The starting design is an antibody Fv that sits across the β-strands of a TusA family sulfurtransferase from Neiella, with a light-chain loop reaching to a neighboring helix.

Target sequence: MNPVLFNALHLVCPEFQIQMRRHLAKQPVGQLVHIQTKAPNAERDVRLYAAHSNHKVVACQKEQTVTHIMVKIGAS

Starting design: VH: EVQLVESGGGLVQPGGSLRLSCATSGYTFSDRPYHWVRQAPGKGLEWVASIRPSSGTTNYNQRFKGRFTISLDKSKRTAYLQMNSLRAEDTAVYYCASTGRFLDEYWGQGTLVTVSS VL: DIQMTQSPSSLSASVGDRVTITCRASQSVTEEDSNYLHWYQQKPGKAPKVLISYADILDSGVPSRFSGSGSGTDFTLTISSLQPEDFATYYCQHSYTSVLTFGQGTKVEIK

Folding the sequences together gives this model.
């Protein structure tokens, strides 16, 4: 399983939401994307966008201060 | 590139003790849980214990009733399993694993523990 | 603790057969859309190897004849056309809580 890394450790709200949406929208269908972020409420924001965009949140895991989210890109 | 190497297995008498080691190499130490998983001859996999490096949080399979203790030496990048009051049914291959479900999962080759008179 | 029960415990099959293995958890291992259930393959004398993570994500290098499905408490591993190298023991395992458990295993043998 080889997800493409989206390193968003330097992004805060609202820049995280903007860049996350742009990054996911550019990915081909079926692509696994590993999001790394310190943004507050990141899991909620990603799950809301994924639900709207037919993506699947495969898993979410918090390690220390970093939230890791794996998303599978769906067809619109 | 990432390697896990178990050691410390061998023959031990019932009631004895043994400490297994799991040395890691090939990456900067991370907050991935370390696990011990055992397999008795001809039997299935049995999870034994885990430790999370950042918090030191441990979790145990209650079947072992406090006889086994997992620990970690961060400076040596080595996880340990202290096994006390060993019984014949503890005879197994003991595997160390470092599970990053988002990332690659690594397993060692296993070390054999034989508990017999 | 969450117990994992696999079915069948063993099976015999021929090359080319479709094989289905089920795994039942004693309570849900799903949170929202995320399924914390994994499948492993183990050949004699070797460490286990992950095949499928999060119910349906194939690990790198795993052939497309392997697939996983399910949610909640019921999960399935399918091999669409069994190959000689697929004769092995298969385990399900959850990571939903910090106390992990494996299923008892399913041995797939050639006949």
């Amino acid at each position: 399983m080889n997800p493409v890394l989206f390193n968003a450790l330097h992004l805060v709200c609202p820049e995280f939401q903007i860049q996350m949406r742009r990054h996911l929208a550019k990915q081909p269908v079926g692509q696994l994307v590993h999001i790394q972020t310190k943004a507050p409420n990141a899991e909620r924001d990603v799950r809301l966008y994924a639900a709207h965009s037919n993506h699947k949140v495969v898993a979410c895991q918090k390690e220390q201060t970093v939230t890791h989210i794996m998303v599978k890109i769906g067809a619109s | 590139e990432v390697q896990l190497v178990e050691s410390g297995g061998g023959l031990v008498q019932p009631g004895g003790s043994l400490r297994l080691s799991c040395a890691t190499s090939g990456y900067t130490f991370s907050d991935r849980p370390y696990h011990w998983v055992r397999q008795a001859p001809g039997k299935g996999l049995e999870w034994v214990a885990s430790i999370r490096p950042s918090s030191g949080t441990t979790n145990y399979n209650q079947r072992f009733k406090g006889r086994f203790t997992i620990s970690l030496d961060k400076s040596k990048r080595t996880a340990y399993l202290q096994m006390n009051s060993l019984r014949a049914e503890d005879t197994a291959v003991y595997y160390c694993a470092s599970t990053g479900r988002f990332l690659d999962e690594y397993w060692g080759q296993g070390t054999l523990v034989t508990v017999s008179s | 603790d969450i117990q994992m029960t696999q079915s069948p415990s063993s099976l015999s099959a021929s090359v080319g057969d479709r094989v289905t293995i089920t795994c039942r958890a004693s309570q849900s291992v799903t949170e929202e859309d995320s399924n914390y259930l994994h499948w492993y393959q183990q050949k004699p004398g070797k460490a286990p190897k992950v095949l499928i993570s999060y119910a349906d994500i194939l690990d790198s290098g795993v052939p497309s004849r392997f697939s996983g499905s399910g949610s909640g408490t019921d999960f399935t591993l399918t091999i669409s056309s069994l190959q000689p190298e697929d004769f092995a023991t298969y385990y399900c395992q959850h990571s939903y809580t910090s106390v992990l458990t494996f299923g008892q295993g399913t041995k797939v043998e050639i006949k």

Numbering is sequential along each chain, and residues without a heavy-chain or light-chain label belong to the target. Heavy-chain CDR-H3 lies near H34 and M70, light-chain CDR-L2 runs beside K56 to A59, and light-chain CDR-L1 extends from that strand to R47 on the helix. All structures and effects on binding here are a prediction model's educated guesses, not measurements.

Problem: Heavy-chain F102 in CDR-H3 rests against target H34, A59, Q61, H68, I69 and M70, while heavy-chain S54 grazes Q64. What does heavy-chain S54→G + F102→V do?

Solution: Predicted binding is weaker. Glycine still grazes Q64, but valine reaches only A59, H68 and M70. The smaller side chain probably covers too little of the sheet, though the swaps are not tested separately.

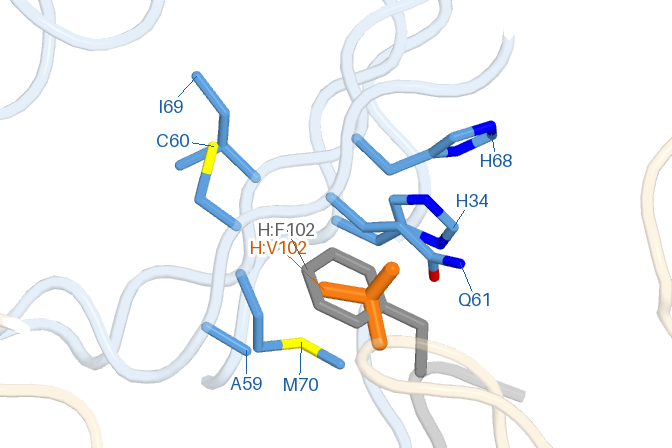
Heavy-chain F102→V near target H34, H68 and M70, with the old side chain gray, the new one orange and target residues blue. In every panel, a dashed line is a polar contact in that particular model; the text follows the consensus of the predictions, so the two can differ.

Problem: Heavy-chain D31 brushes target E63, and light-chain D33 skims R47, K56 and V57. How does heavy-chain D31→R + F102→W + light-chain D33→W fare, replacing both along with the ring on the sheet?

Solution: The modelled interaction gets much weaker. This mutant cannot be placed reliably on the target, so no contacts explain the result. Crowding by the larger side chains is one possibility.

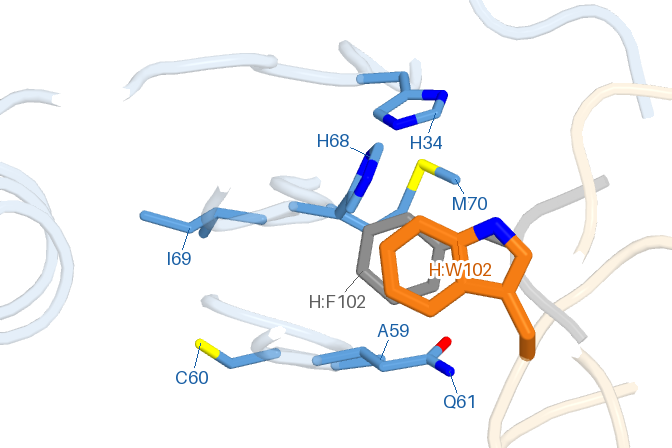
Heavy-chain F102→W with target H34, Q61, H68 and M70.

Problem: In CDR-L2, light-chain Y54 lies against target V58 and A59, and light-chain D56 forms a salt bridge with K56. What follows from light-chain Y54→F + D56→S?

Solution: Predicted binding is far weaker. Phenylalanine keeps only A59, and serine makes no lasting contact. Light-chain D33 now meets K56, but light-chain Y36 loses A59 and its hydrogen bond to the C60 backbone. The missing hydroxyl, the missing charge or both could be responsible.

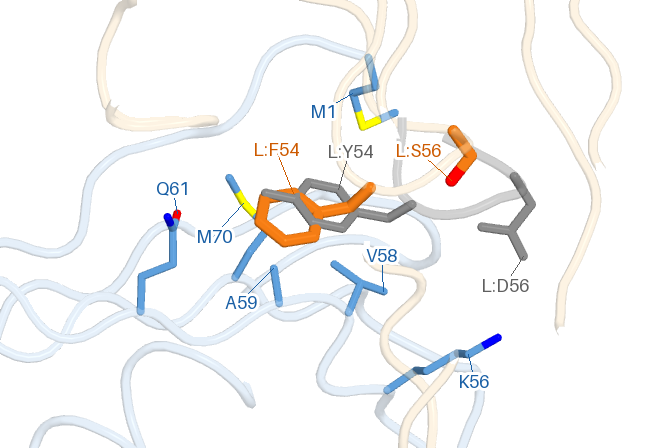
Light-chain Y54→F + D56→S beside target K56, V58 and A59.

Problem: What if light-chain Y54→M alone replaces the ring on target V58 and A59 with a flexible, nonpolar side chain?

Solution: The result is a much weaker modelled interaction. Methionine still touches both residues, while heavy-chain F29 gains H34 and H68 and the heavy-chain S30 backbone bonds to E63. Yet light-chain Y36 again loses A59 and C60, suggesting that the replaced tyrosine helps seat its neighbor on the strand.

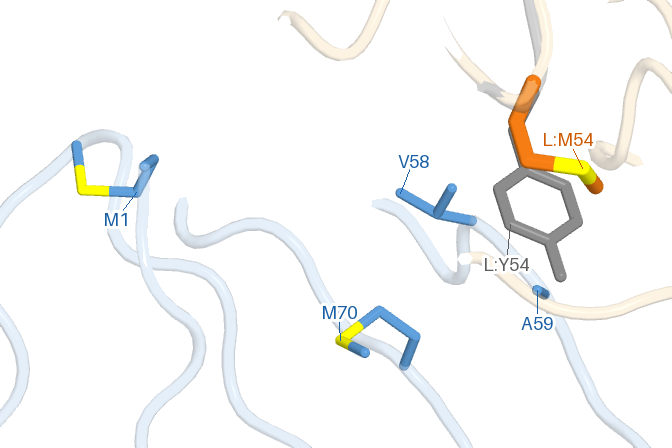
Light-chain Y54→M near target V58, A59 and M70.

Problem: Heavy-chain F102→T puts a small polar residue where the ring spans the sheet around target H34 and M70. How does the interface respond?

Solution: Predicted binding becomes far weaker. Threonine only brushes M70, and a new contact between heavy-chain R52 and E63 does not compensate. This lone swap points to the ring's broad nonpolar surface as a major support.

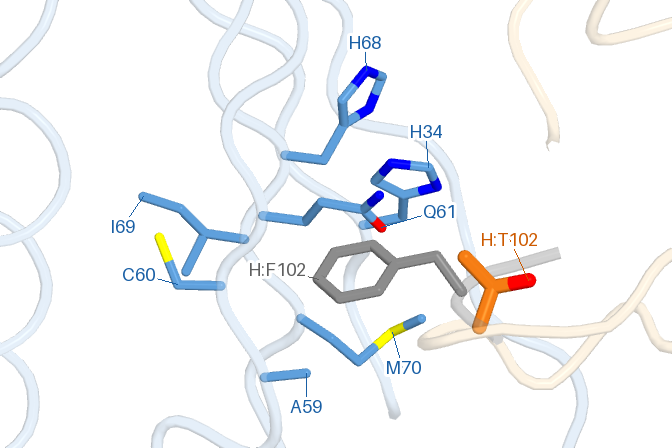
Heavy-chain F102→T facing target H34, A59, H68 and M70.

Problem: What about heavy-chain D31→S + F102→T, which changes the same ring and also removes an acid lying close to target E63?

Solution: The modelled interaction is weaker than for the running best. Serine has no stable partner, and threonine touches P3 instead of the sheet. The drop is smaller than with threonine alone, perhaps because repulsion from E63 is relieved.

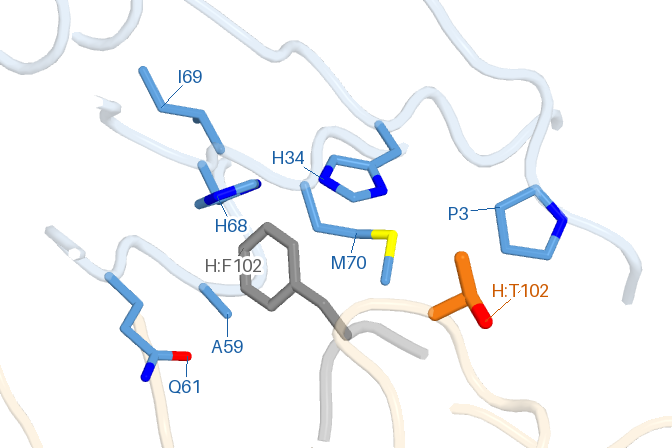
Heavy-chain F102→T with target P3, H34 and M70.

Problem: Light-chain D59 has no regular target contact, whereas heavy-chain F102 covers the sheet. Where does heavy-chain F102→L + light-chain D59→V lead?

Solution: It leads to weaker predicted binding. Leucine keeps H34, Q61 and M70, its backbone bonds to Q61, and light-chain D33 gains K56. However, leucine misses A59, H68 and I69, so a flat shape may matter as well as hydrophobicity. The light-chain swap could also contribute.

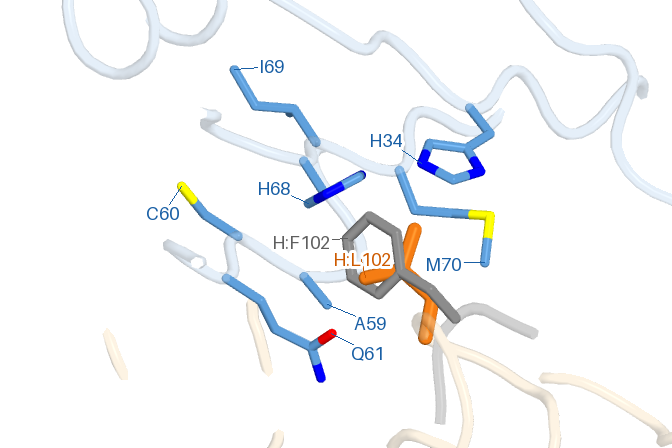
Heavy-chain F102→L beside target H34, Q61 and M70.

Problem: Light-chain Y54→D exchanges the tyrosine on target V58 and A59 for a short acid. What happens?

Solution: The modelled interaction weakens sharply, and no dependable pose emerges. There are no contacts to interpret, but burying a charge against nonpolar side chains is likely to be costly.

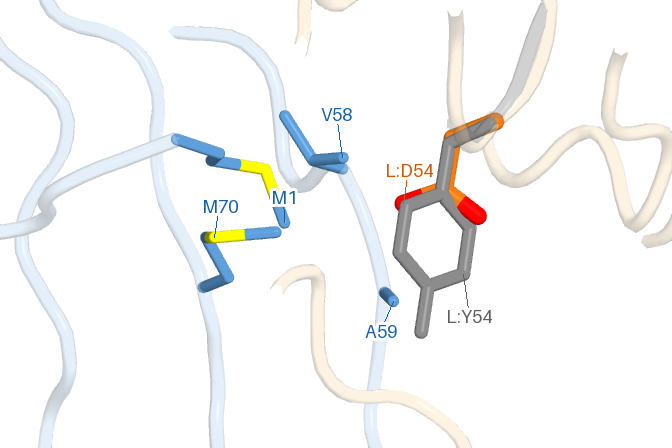
Light-chain Y54→D laid onto the earlier design's pose, with target V58, A59 and M70.

Problem: Light-chain E31 in CDR-L1 makes no consistent contact with the target. Does light-chain E31→Y change anything?

Solution: Predicted binding is stronger, and this mutant becomes the running best. The tyrosine settles against R47, and light-chain D33 gains contact with K56. An aromatic ring suits arginine's flat, positively charged end, which plausibly explains the gain.

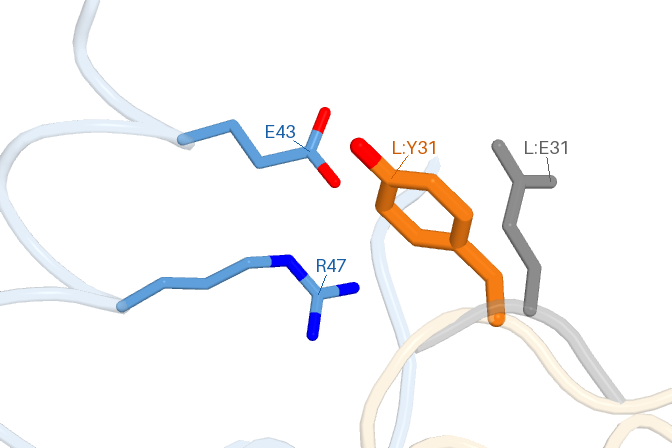
Light-chain E31→Y near target E43 and R47.

Problem: Heavy-chain R52 grazes target E63, heavy-chain F102 spans the sheet, and light-chain N35 skims K56 and V58. What comes of heavy-chain R52→D + F102→V + light-chain N35→T?

Solution: The modelled interaction gets weaker. The new aspartate sits near the like-charged E63, while heavy-chain D31 no longer does. Valine holds only H34, H68 and M70, threonine brushes V58, and heavy-chain R101 loses H34. Reduced coverage of the sheet is again a likely contributor.

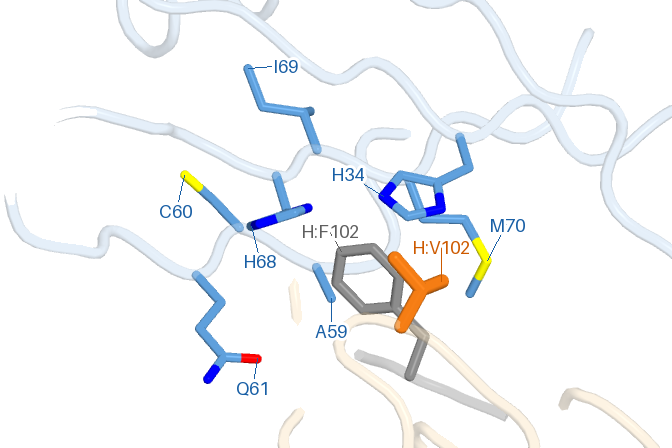
Heavy-chain F102→V with target H34, H68 and M70.

Problem: Heavy-chain R52→E reverses a CDR-H2 charge at the fringe of target E63. How does that play out by itself?

Solution: Predicted binding is about the same, and the swap is not kept. The glutamate lies near E63 without evident cost, perhaps because water screens the charges at this edge.

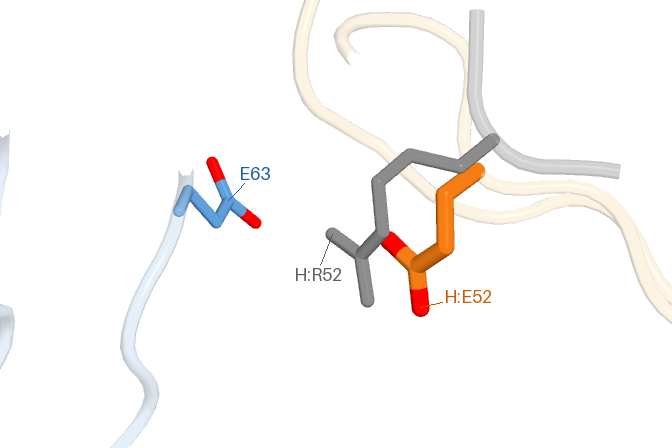
Heavy-chain R52→E beside target E63.

Problem: In the running best, light-chain E32 only brushes target R47, and light-chain D59 lacks a steady partner. What does light-chain E32→Y + D59→E bring?

Solution: The modelled interaction gets stronger, and both swaps carry forward. The new tyrosine joins its neighbor against R47, and light-chain Y54 gains M70. Since the new glutamate has no stable contact, the ring is the likelier cause, though neither swap is isolated.

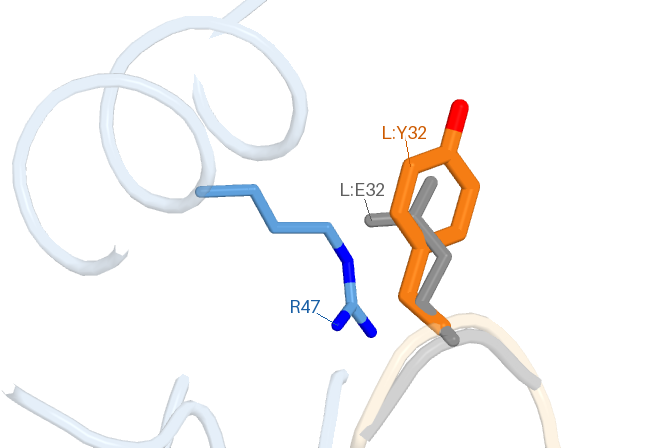
Light-chain E32→Y next to target R47.

Problem: Heavy-chain S54 lightly touches target Q64, heavy-chain F102 lies across the sheet, and light-chain N35 borders K56 and V58. How does heavy-chain S54→H + F102→V + light-chain N35→L compare?

Solution: Predicted binding is much weaker. Histidine rests against Q64 and hydrogen-bonds to it, and leucine stays peripheral, but valine retains only M70. Heavy-chain R52 loses a salt bridge to E63, and light-chain Y54 loses M70. A new bond at the rim apparently cannot offset these losses.

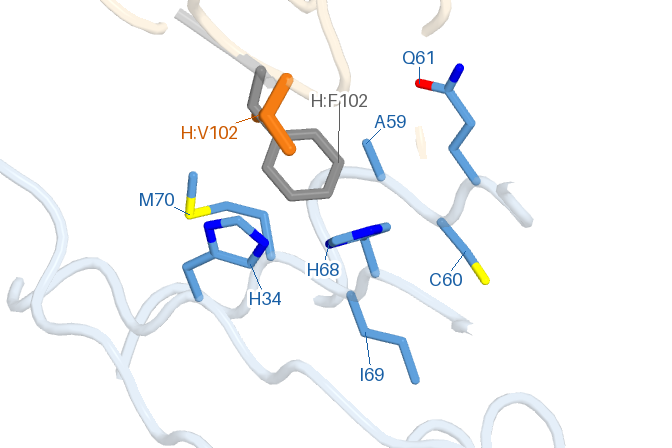
Heavy-chain F102→V near target A59, H68 and M70.

Problem: Heavy-chain P33 in CDR-H1 has no persistent target contact. What is the effect of heavy-chain P33→K?

Solution: The modelled interaction is essentially unchanged, so the running best stands. Lysine finds no partner either. Hydrogen bonds form from the heavy-chain F102 backbone and light-chain Y54 to Q61, and from light-chain S60 to the M1 backbone. Meanwhile heavy-chain L103 leaves P3 and M70, and light-chain Y54 leaves M70, so the changes may cancel.

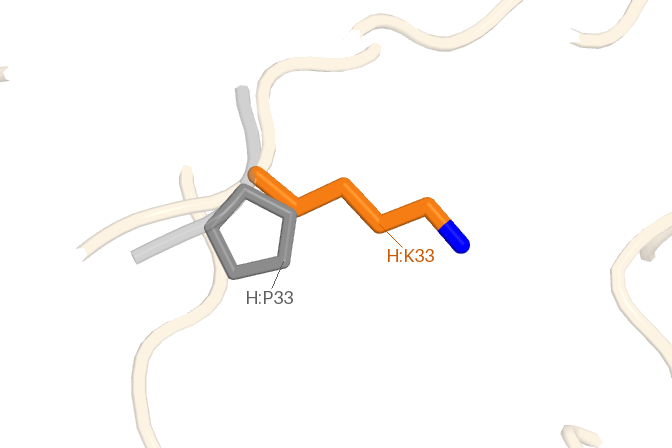
Heavy-chain P33→K, with no target residue close enough to draw.

Problem: Light-chain Y31 leans on target R47, and light-chain N35 skims K56 and V58. What happens with light-chain Y31→D + N35→H?

Solution: Predicted binding holds roughly level, and the mutant is set aside. Aspartate only grazes R47, histidine skims the same residues as before, and light-chain D33 loses a hydrogen bond to the V57 backbone. The contacts do not explain this tolerance, although light-chain Y32 may now cover R47 well enough.

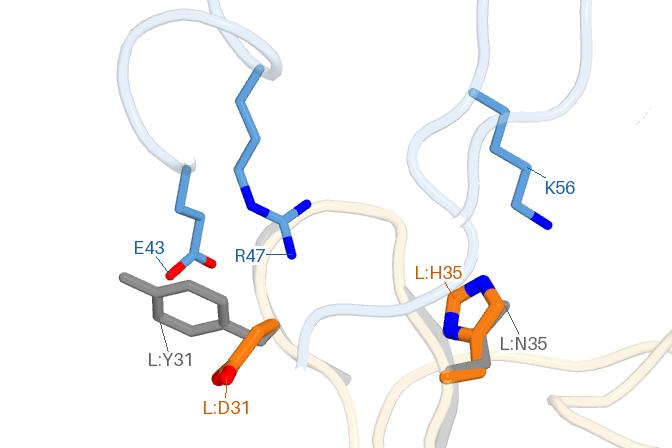
Light-chain Y31→D + N35→H with target E43, R47 and K56.

Problem: Heavy-chain R101 touches target H34 and H68, hydrogen-bonds to H68 and forms a salt bridge with E63. Light-chain N35 borders K56 and V58, and light-chain S95 has no steady contact. How does heavy-chain R101→I + light-chain N35→H + S95→T fare?

Solution: Predicted binding is stronger, and all three swaps enter the running best. Isoleucine fits against Q61, E63 and H68, while the light-chain replacements add no contacts themselves. The heavy-chain F102 backbone bonds to Q61, and light-chain Y54 and S60 engage M1. Heavy-chain R52 loses its bridge to E63, and heavy-chain L103 leaves P3 and M70. Compact packing may suit this patch better than charge pairing, but the credit belongs to the combination.

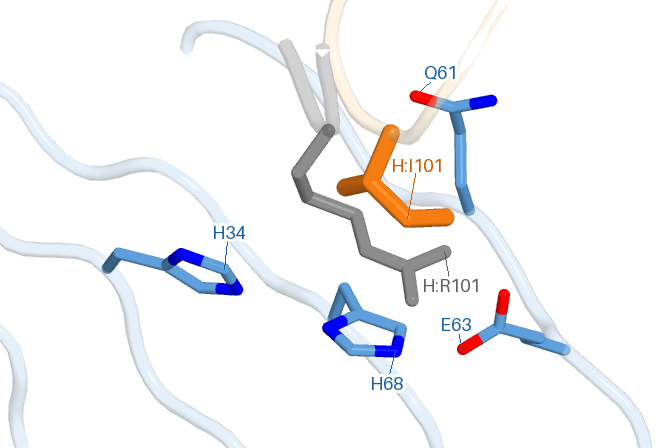
Heavy-chain R101→I among target H34, Q61, E63 and H68.

Problem: Light-chain Y31 rests on target R47, light-chain S34 hydrogen-bonds to R47 and the V57 backbone, and light-chain I57 touches M1, L32 and V58. What does light-chain Y31→D + S34→F + I57→R do?

Solution: The modelled interaction gets far weaker, and the pose shifts. Aspartate pairs with K62 but approaches the like-charged E43. Phenylalanine meets E43, R47, V57 and C60, while arginine lies against V58 and bonds to the V57 and V58 backbone. Heavy-chain R52 gains Q61 and E63, but heavy-chain I101 loses E63, and heavy-chain F102 loses I69 and its bond to Q61. The added bulk may push the antibody out of its seat, though no single swap can be blamed.

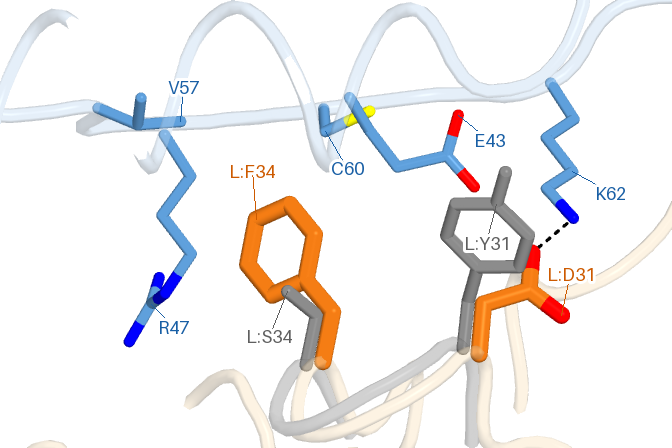
Light-chain S34→F + Y31→D near target E43, R47, V57, C60 and K62, with the old binder laid onto the new pose.

The overall best carries heavy-chain R101→I and light-chain E31→Y + E32→Y + N35→H + D59→E + S95→T. Its predicted binding is far stronger than the starting design's, and its interface is modelled with confidence.

Final design: VH: EVQLVESGGGLVQPGGSLRLSCATSGYTFSDRPYHWVRQAPGKGLEWVASIRPSSGTTNYNQRFKGRFTISLDKSKRTAYLQMNSLRAEDTAVYYCASTGIFLDEYWGQGTLVTVSS VL: DIQMTQSPSSLSASVGDRVTITCRASQSVTYYDSHYLHWYQQKPGKAPKVLISYADILESGVPSRFSGSGSGTDFTLTISSLQPEDFATYYCQHTYTSVLTFGQGTKVEIK

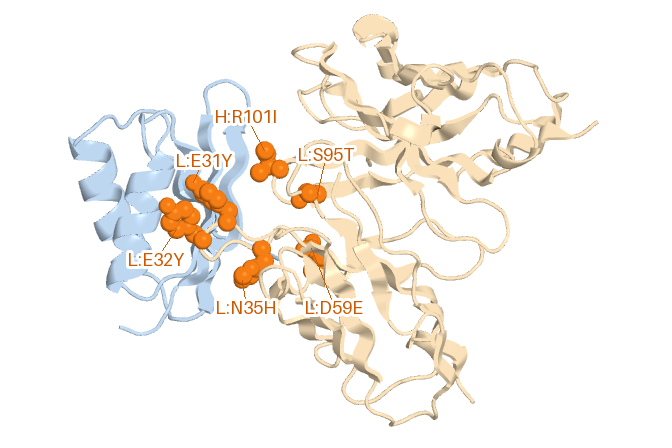
The whole final complex, with the target pale blue, the binder pale orange and side chains that differ from the start as orange spheres.

What does this target want from a binder? The predictions favor phenylalanine at heavy-chain 102, spread over the sheet around H34, H68 and M70, with isoleucine fitting beside it at heavy-chain 101. They favor tyrosine at light-chain 54 against V58 and A59, apparently supporting light-chain Y36 on the same strand. At the helix, they favor tyrosines against R47 from light-chain 31 and 32, although the first may be dispensable once the second is present. The best model also keeps a small hydrogen-bonding serine at light-chain 34, an acid at light-chain 56 for K56, and a nonpolar side chain at light-chain 57.

The predictions argue against replacing heavy-chain F102 or light-chain Y54, since every mutant that does so fares worse, and they suggest avoiding bulky rings at light-chain 33 and 34. Charge pairing with E63 appears to matter less than keeping the aromatic side chains seated on the sheet and around R47.